# Side-chain changes in a nanobody designed against a bacterial DUF2480 family protein

Target, a bacterial DUF2480 family protein: MNFTIIDINDMLDKGIFKEDAFIAQAEQIDWALYKDKKILIRGCLSSIIPPWAYMILTGKLAAIAQSIRFGNEHDHIIILRKKNS

Starting nanobody (VHH, 119 residues): QVQLVESGGGLVQAGGSLRLSCTASGRTSSIKNMAWFRQAPGKEREFLATVGWDSDYTYYMDSVKGRFTISRDKGKNTVYLQMDSLKPEDTAVYYCTALLNGRIAPNYWGQGTQVTVSS

Backbone model:
């Protein structure tokens, strides 16, 4: 199964979570490139990530991704999957 | 482990206001963040706003910023969405969701409450 990865470690400022830096990056991402992709959000490394940051990532992808999972390749959960009405 | 029930939806004329509530029950001490989404007929679920539970951090999507206000009452285990200046395009089923301590993803959802905005 092929995932398109969003790694939260790539959104840190030198390994440290900073609110303004995270928001600026999230607003700069071209989310349309993730349309209809199976997304795996990885964020289980050493930094403490506030829950609202994960919620924002989920929210940005919810209308466009085929599916969104959190975790890593071996241990993840599905939080949203696109459905036909 | 957590149950979410939305309420406060209904029929309202364009320009009007509604206040939605979402009350959590069960293992509510684990809640760290709550959010509102909506889904209009034939469209995907759309994120609207989120609020921290132990902090007062809030974030709004541009489509609702300035018109919608998210808030919470920790003592009642309830999150609110005040919706002002409603437009027909706000017609949707509104869902709340919760993110619990020890989780990195929202995985509890309510059943939704219908909001219909007539012109």
């Amino acid at each position: 199964m092929n995932f398109t990865i969003i790694d939260i470690n790539d959104m840190l400022d030198k390994g440290i979570f900073k609110e303004d830096a995270f928001i600026a990056q999230a607003e700069q991402i071209d989310w349309a490139l993730y349309k209809d992709k199976k997304i795996l959000i990885r964020g289980c490394l050493s930094s403490i990530i506030p829950p609202w940051a994960y919620m924002i990532l989920t929210g940005k992808l919810a209308a466009i991704a085929q599916s969104i999972r959190f975790g890593n390749e071996h241990d993840h959960i599905i939080i949203l999957r696109k459905k036909n009405s | 482990q957590v149950q979410l029930v939305e309420s406060g939806g209904g029929l309202v004329q364009a320009g009007g206001s509604l206040r939605l509530s979402c009350t959590a029950s069960g293992r509510t001490s684990s809640i760290k963040n709550m959010a509102w989404f909506r889904q209009a007929p034939g469209k995907e679920r759309e994120f609207l706003a989120t609020v921290g539970w132990d902090s007062d951090y809030t974030y709004y999507m541009d489509s609702v910023k300035g018109r919608f206000t998210i808030s919470r009452d920790k003592g009642k285990n309830t999150v609110y969405l005040q919706m002002d200046s409603l437009k027909p395009e706000d017609t949707a089923v509104y869902y709340c969701t919760a993110l619990l301590n020890g989780r990195i993803a929202p995985n509890y959802w309510g059943q939704g409450t219908q909001v219909t905005v007539s012109s």

The site centred on a helical stretch of the target from Pro51 to Lys60. Binder residues from all three complementarity-determining regions (CDRs) surrounded target Met55, while framework residues Phe37 and Phe47 covered target Gly59. On one side, CDR2 reached the helix bearing target Glu19, Ile23 and Glu27. On the other, CDR3 reached target strand residues Phe70 and Ile79.

All structures and binding outcomes described here were computed, and none was measured. Residues are numbered sequentially along each chain, not by an antibody scheme. Each trial changed the binder and was compared with the current lead, initially the starting nanobody.

## Trial 1: Y57S and Y59A

Y57S and Y59A, both in CDR2, were predicted to impair binding. Binder Tyr57 had rested against target Glu19 and Trp52. Binder Tyr59 had covered target Ile23, Ile56 and Lys60 and hydrogen-bonded to Glu27 and Lys60. Of the replacements, Ser57 made no lasting contact and Ala59 reached only target Trp52. The nanobody shifted, trading several contacts for others, probably because the small side chains could not fill the space left by two rings.

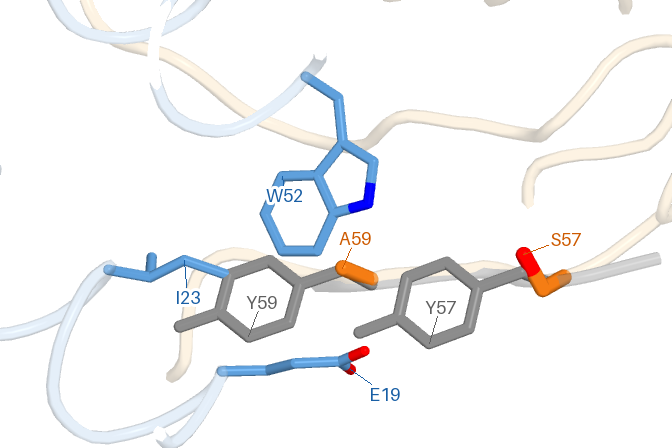
Y57S and Y59A near target Glu19, Ile23 and Trp52, with the old binder overlaid on the new pose (old side chains gray, new ones orange, target residues blue). Only one of the repeated predictions is pictured each time, with dashes for its possible hydrogen bonds; the discussion ignores those that don't recur across predictions.

## Trial 2: L99T and I104L

The CDR3 pair L99T and I104L was predicted to impair binding severely. Binder Leu99 had contacted target Pro51 and Met55, and binder Ile104 had met target Tyr54 and Phe70. The variant could not be placed reliably. Threonine offers less nonpolar surface and leucine branches differently from isoleucine, so either might have loosened this hydrophobic fit.

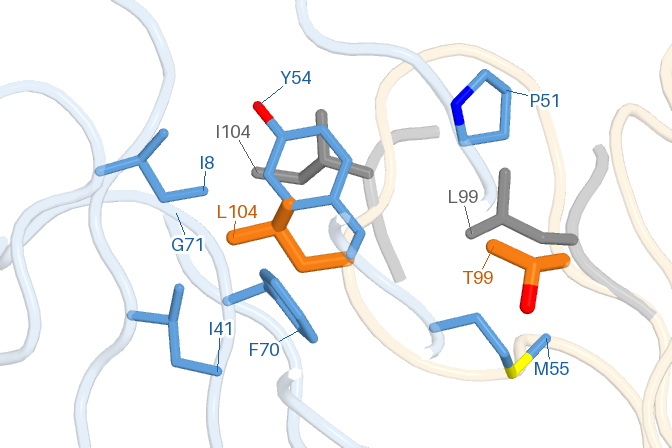
L99T and I104L overlaid on the earlier pose, near target Pro51, Tyr54, Met55 and Phe70.

## Trial 3: N33I and A105M

Combining N33I in CDR1 with A105M in CDR3 impaired predicted binding. Binder Ile33 kept the asparagine's contacts with target Trp52 and Met55 and added Pro51, but neighbouring binder Lys32 lost Pro51. Binder Met105 touched target Ile79, as alanine had. The extra hydrophobic bulk thus reached no new part of the target, although the contacts did not clearly explain the decline.

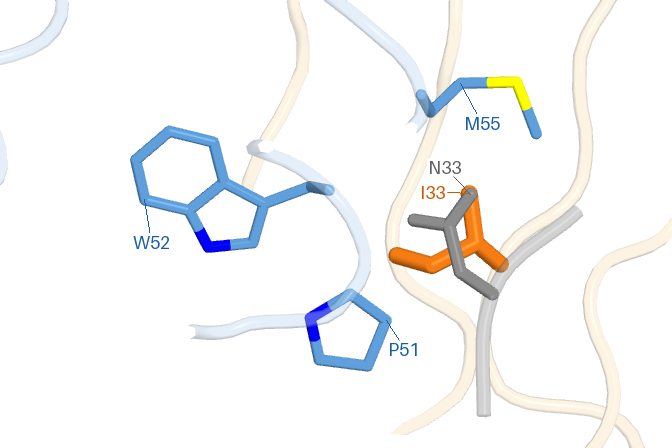
N33I beside target Pro51, Trp52 and Met55.

## Trial 4: T97F, I104N and N107M

Three CDR3 changes, T97F, I104N and N107M, were predicted to impair binding greatly. Binder Thr97 had touched target Met55, whereas binder Asn107 had no stable partner. No dependable pose emerged. Phenylalanine may have crowded the space around Met55, and asparagine at 104 may have been a poor match for the rings of target Tyr54 and Phe70.

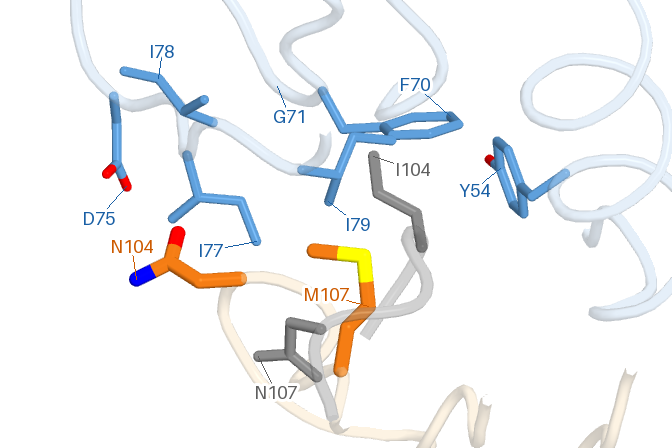
I104N and N107M overlaid on the earlier pose, near target Tyr54, Phe70, Ile77 and Ile79.

## Trial 5: N33S and A35P

With N33S and A35P in CDR1, predicted binding was sharply impaired. Both original residues had bordered target Met55, with binder Asn33 also touching target Trp52, and the variant's position was uncertain. Serine has less reach, while proline lacks a backbone amide hydrogen and could have distorted the strand supporting this surface.

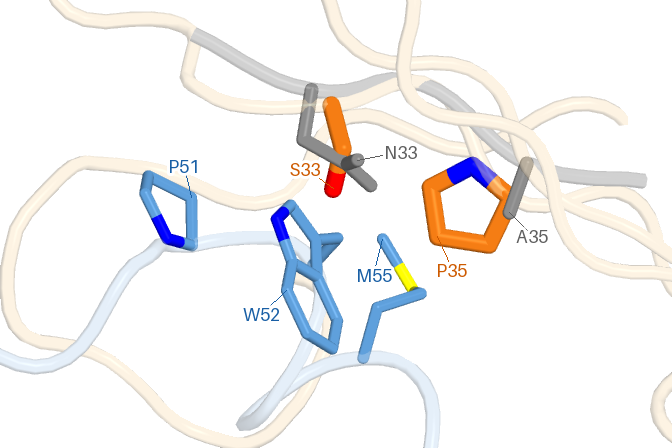
N33S and A35P overlaid on the earlier pose, near target Pro51, Trp52 and Met55.

## Trial 6: Y57E, L99Y and P106S

Y57E in CDR2, with L99Y and P106S in CDR3, was predicted to impair binding substantially. No reliable complex was obtained. Glutamate replaced a ring beside target Glu19, inviting repulsion. The other changes added bulk near target Pro51 and Met55 and removed a proline that had contacted target Met55 and Thr58. Their separate effects were unresolved.

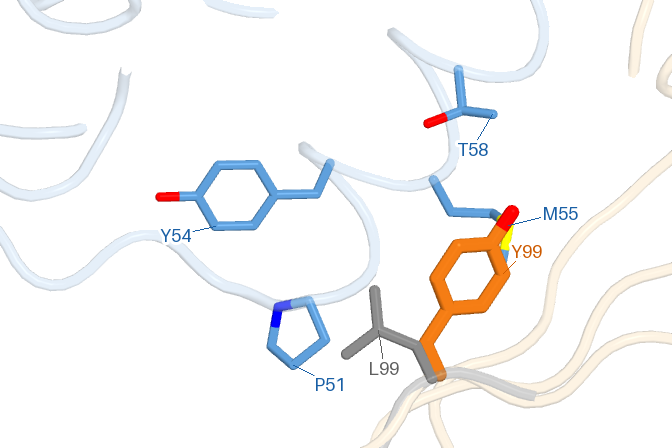
L99Y overlaid on the earlier pose, near target Pro51, Tyr54, Met55 and Thr58.

## Trial 7: Y59N and I104M

Pairing Y59N in CDR2 with I104M in CDR3 heavily impaired predicted binding. The variant found no well-defined pose. Asparagine can form hydrogen bonds but was probably too short to replace the tyrosine's links to target Glu27 and Lys60. Methionine preserved nonpolar character near target Tyr54 and Phe70, though with a more flexible shape.

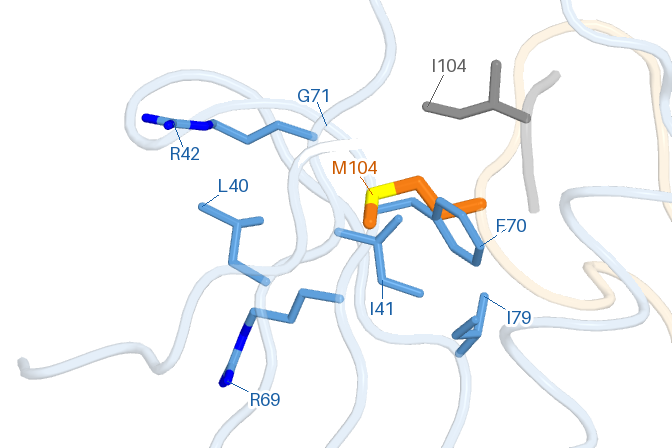
I104M overlaid on the earlier pose, near target Ile41, Phe70, Gly71 and Ile79.

## Trial 8: N33D and Y57D

N33D in CDR1 and Y57D in CDR2 were predicted to impair binding markedly. Both original residues had contacted target Trp52, and the variant could not be docked with confidence. Aspartate resembles asparagine in shape, but burying its charge against target Trp52 and Met55 would be costly. At position 57 it may also have repelled target Glu19.

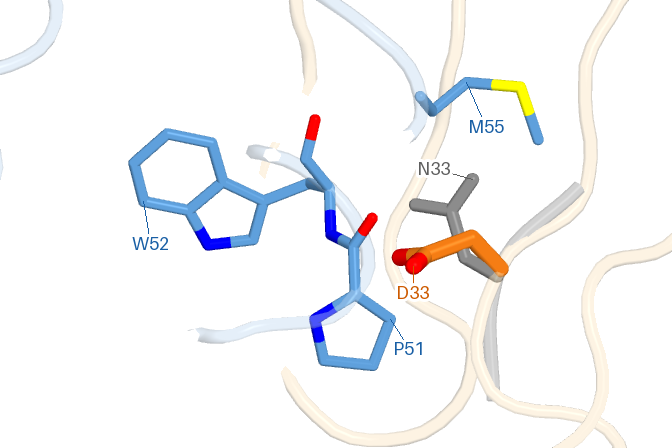
N33D overlaid on the earlier pose, near target Pro51, Trp52 and Met55.

## Trial 9: G102P and R103A

G102P and R103A, both in CDR3, were predicted to improve binding. Neither original residue had held a persistent target contact. Binder Pro102 now lay against target Tyr54 and Phe70, and binder Ala103 grazed target Ile77. Proline often sits well against aromatic rings and may also have stiffened the loop, although neither change was tried alone. This variant became the current lead.

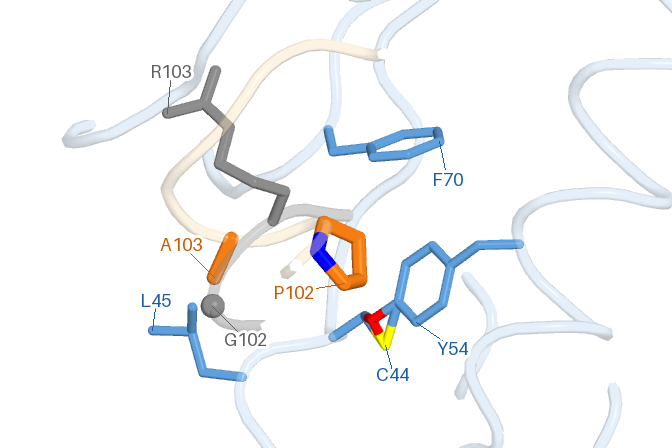
G102P and R103A near target Leu45, Tyr54 and Phe70, with the old binder overlaid on the new pose.

## Trial 10: Y59G and I104P

Y59G in CDR2 and I104P in CDR3 strongly impaired predicted binding. In the current lead, binder Ile104 only brushed target Ile77, whereas binder Tyr59 retained its nonpolar contacts and hydrogen bonds. The variant had no credible pose. Removing the tyrosine side chain was a plausible cause, though a further proline could also have bent CDR3 unfavourably.

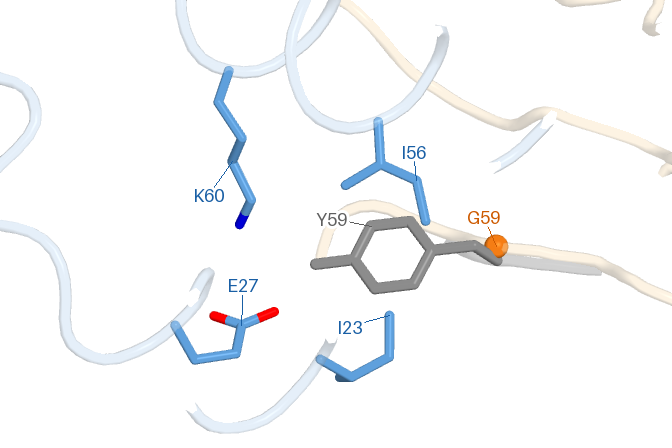
Y59G overlaid on the earlier pose, near target Ile23, Glu27, Ile56 and Lys60.

## Trial 11: N33Y and Y57I

Predicted binding was greatly impaired by N33Y in CDR1 together with Y57I in CDR2. Binder Asn33 had by now been nestled against target Pro51, Trp52 and Met55, where a tyrosine may not have fitted. Isoleucine at 57 lacked the flat ring that had met target Glu19 and Trp52. The variant's placement was too uncertain to check either explanation.

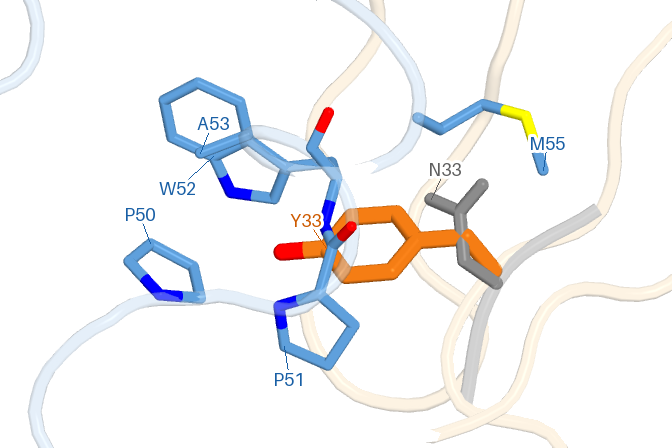
N33Y overlaid on the earlier pose, near target Pro51, Trp52 and Met55.

## Trial 12: S55L and T97D

S55L in CDR2 and T97D in CDR3 were predicted to impair binding severely. Binder Ser55 had only skimmed target Trp52, while binder Thr97 had adjoined target Met55. No trustworthy pose resulted. Placing a carboxylate against the enclosed methionine was a likely penalty, but crowding by leucine could not be excluded.

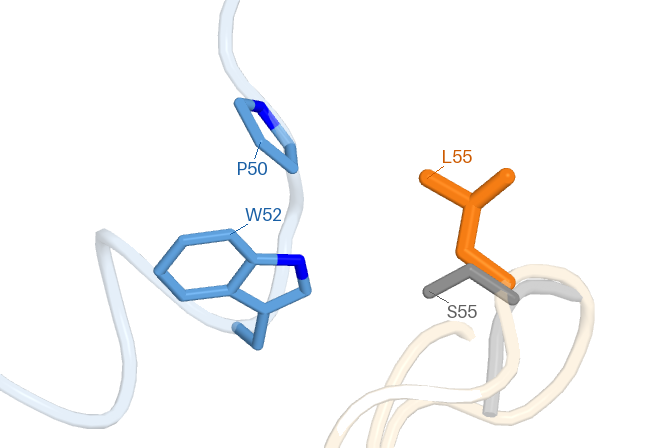
S55L overlaid on the earlier pose, near target Pro50 and Trp52.

## Trial 13: N33V, Y57L and Y59W

N33V in CDR1, combined with Y57L and Y59W in CDR2, markedly impaired predicted binding. The complex became poorly defined even though all three replacements were hydrophobic, suggesting that shape and polar groups mattered around target Trp52 and Ile56. Tryptophan at 59 kept an aromatic ring but lacked the hydroxyl suited to target Glu27 and Lys60.

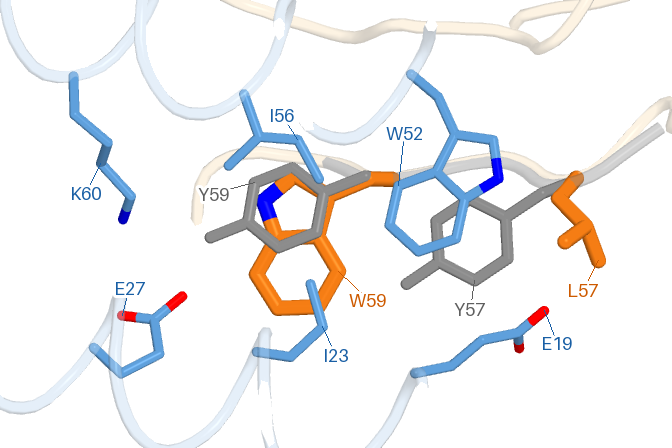
Y57L and Y59W overlaid on the earlier pose, near target Glu19, Ile23, Glu27, Trp52 and Lys60.

## Trial 14: A35T, Y59R and T97S

A35T in CDR1, Y59R in CDR2 and T97S in CDR3 were predicted to impair binding substantially. No convincing pose was found. Arginine could in principle pair with target Glu27, but it brought positive charge near target Lys60 and gave up the ring covering Ile23 and Ile56. The other changes added bulk at one contact with target Met55 and trimmed another, possibly spoiling that fit.

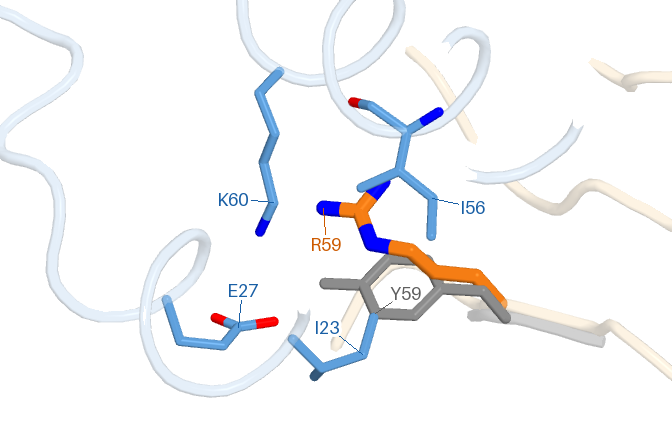
Y59R overlaid on the earlier pose, near target Ile23, Glu27, Ile56 and Lys60.

## Trial 15: N101R and N107W

The CDR3 pair N101R and N107W improved predicted binding. Binder Asn107 had touched only target Ile79 in the current lead, whereas Trp107 spanned target Met55, Thr58 and Ile79. Binder Arg101 grazed target Leu45, where asparagine had made no lasting contact. Elsewhere, binder Phe37 gained target Met55, binder Pro102 gained target Leu45, and binder Trp109 hydrogen-bonded to the backbone of target Ile79.

The broad indole, bridging helix and strand, offered the likeliest explanation, though its effect was not isolated. Both changes were carried into the new lead.

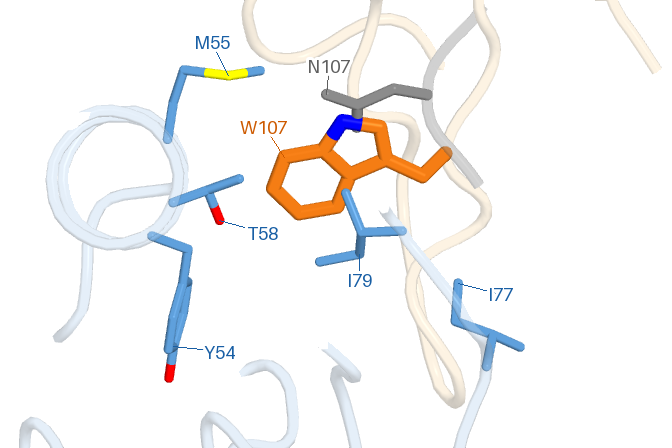
N107W among target Tyr54, Met55, Thr58, Ile77 and Ile79.

## Trial 16: S29F, R101S and P106A

S29F in CDR1, with R101S and P106A in CDR3, was predicted to improve binding. Position 29 remained without a stable target contact, while positions 101 and 106 still only brushed target Leu45 and Ile77, respectively. Binder Ala105 gained target Leu45 and binder Trp109 gained target Leu80. Meanwhile, binder Phe37, Met61 and Leu99 lost target Met55, Lys60 and Pro51, respectively.

The changed residues' contacts did not explain the gain, which may have reflected CDR3 settling differently. This variant became the current lead.

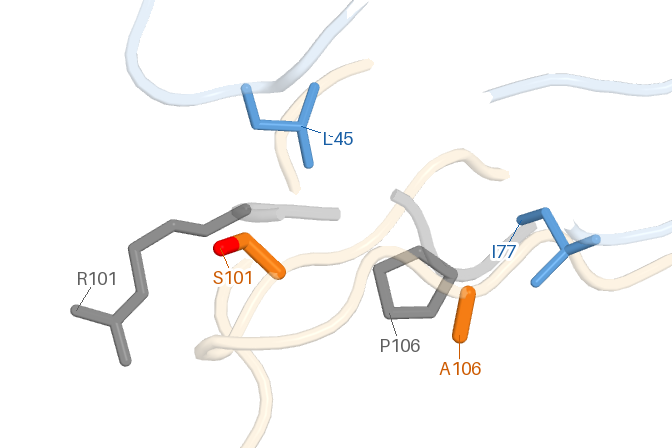
R101S and P106A near target Leu45 and Ile77.

## Trial 17: S101R, A105G and W107K

S101R, A105G and W107K, all in CDR3, were predicted to impair binding greatly. Binder Ala105 had contacted target Leu45 and Phe70, and binder Trp107 had covered target Met55, Thr58, Phe70 and Ile79. The variant could not be positioned reliably. Since an earlier lead had tolerated Arg101, the likelier causes were the lost alanine methyl group and the exchange of indole for a charged lysine in a largely nonpolar patch.

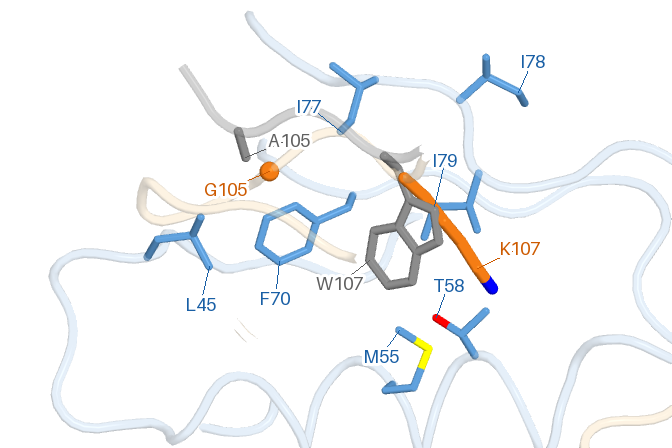
A105G and W107K overlaid on the earlier pose, near target Leu45, Met55, Thr58, Phe70 and Ile79.

## Final design and target preferences

The best design came from trial 16 and carried S29F, N101S, G102P, R103A, P106A and N107W relative to the start. It had a confidently modelled interface and much better predicted binding than the starting nanobody.

Final sequence: QVQLVESGGGLVQAGGSLRLSCTASGRTFSIKNMAWFRQAPGKEREFLATVGWDSDYTYYMDSVKGRFTISRDKGKNTVYLQMDSLKPEDTAVYYCTALLSPAIAAWYWGQGTQVTVSS

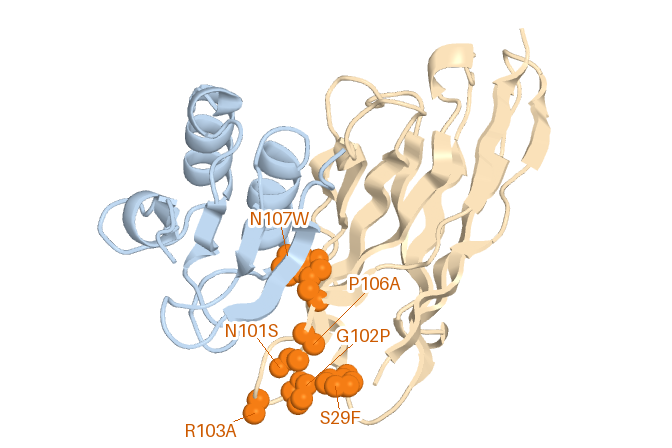
The final complex, with the target pale blue, the binder pale orange and side chains differing from the start as orange spheres.

The predictions favoured compact, uncharged residues around target Met55, namely binder Asn33, Ala35, Thr50 and Thr97, with framework Phe37 and Phe47 over target Gly59. They also favoured both CDR2 tyrosines: Tyr57 against target Glu19, Ile23 and Trp52, and Tyr59 combining nonpolar contact with hydrogen bonds to target Glu27 and Lys60.

Gains came with remodelling of CDR3, mostly at positions with little initial contact. The favoured loop had proline at 102, nonpolar Leu99 and Ala105 near target Leu45, and a large aromatic residue at 107 spanning target Met55, Thr58, Phe70 and Ile79. Binder Trp109 added a hydrogen bond to the adjoining target strand.

Because changes were always combined, individual preferences remained inferences. With that caveat, the predictions argued against replacing either CDR2 tyrosine or binder Ile104, adding bulk at binder positions 33, 35 or 97, and placing charge against target Met55 and its hydrophobic neighbours.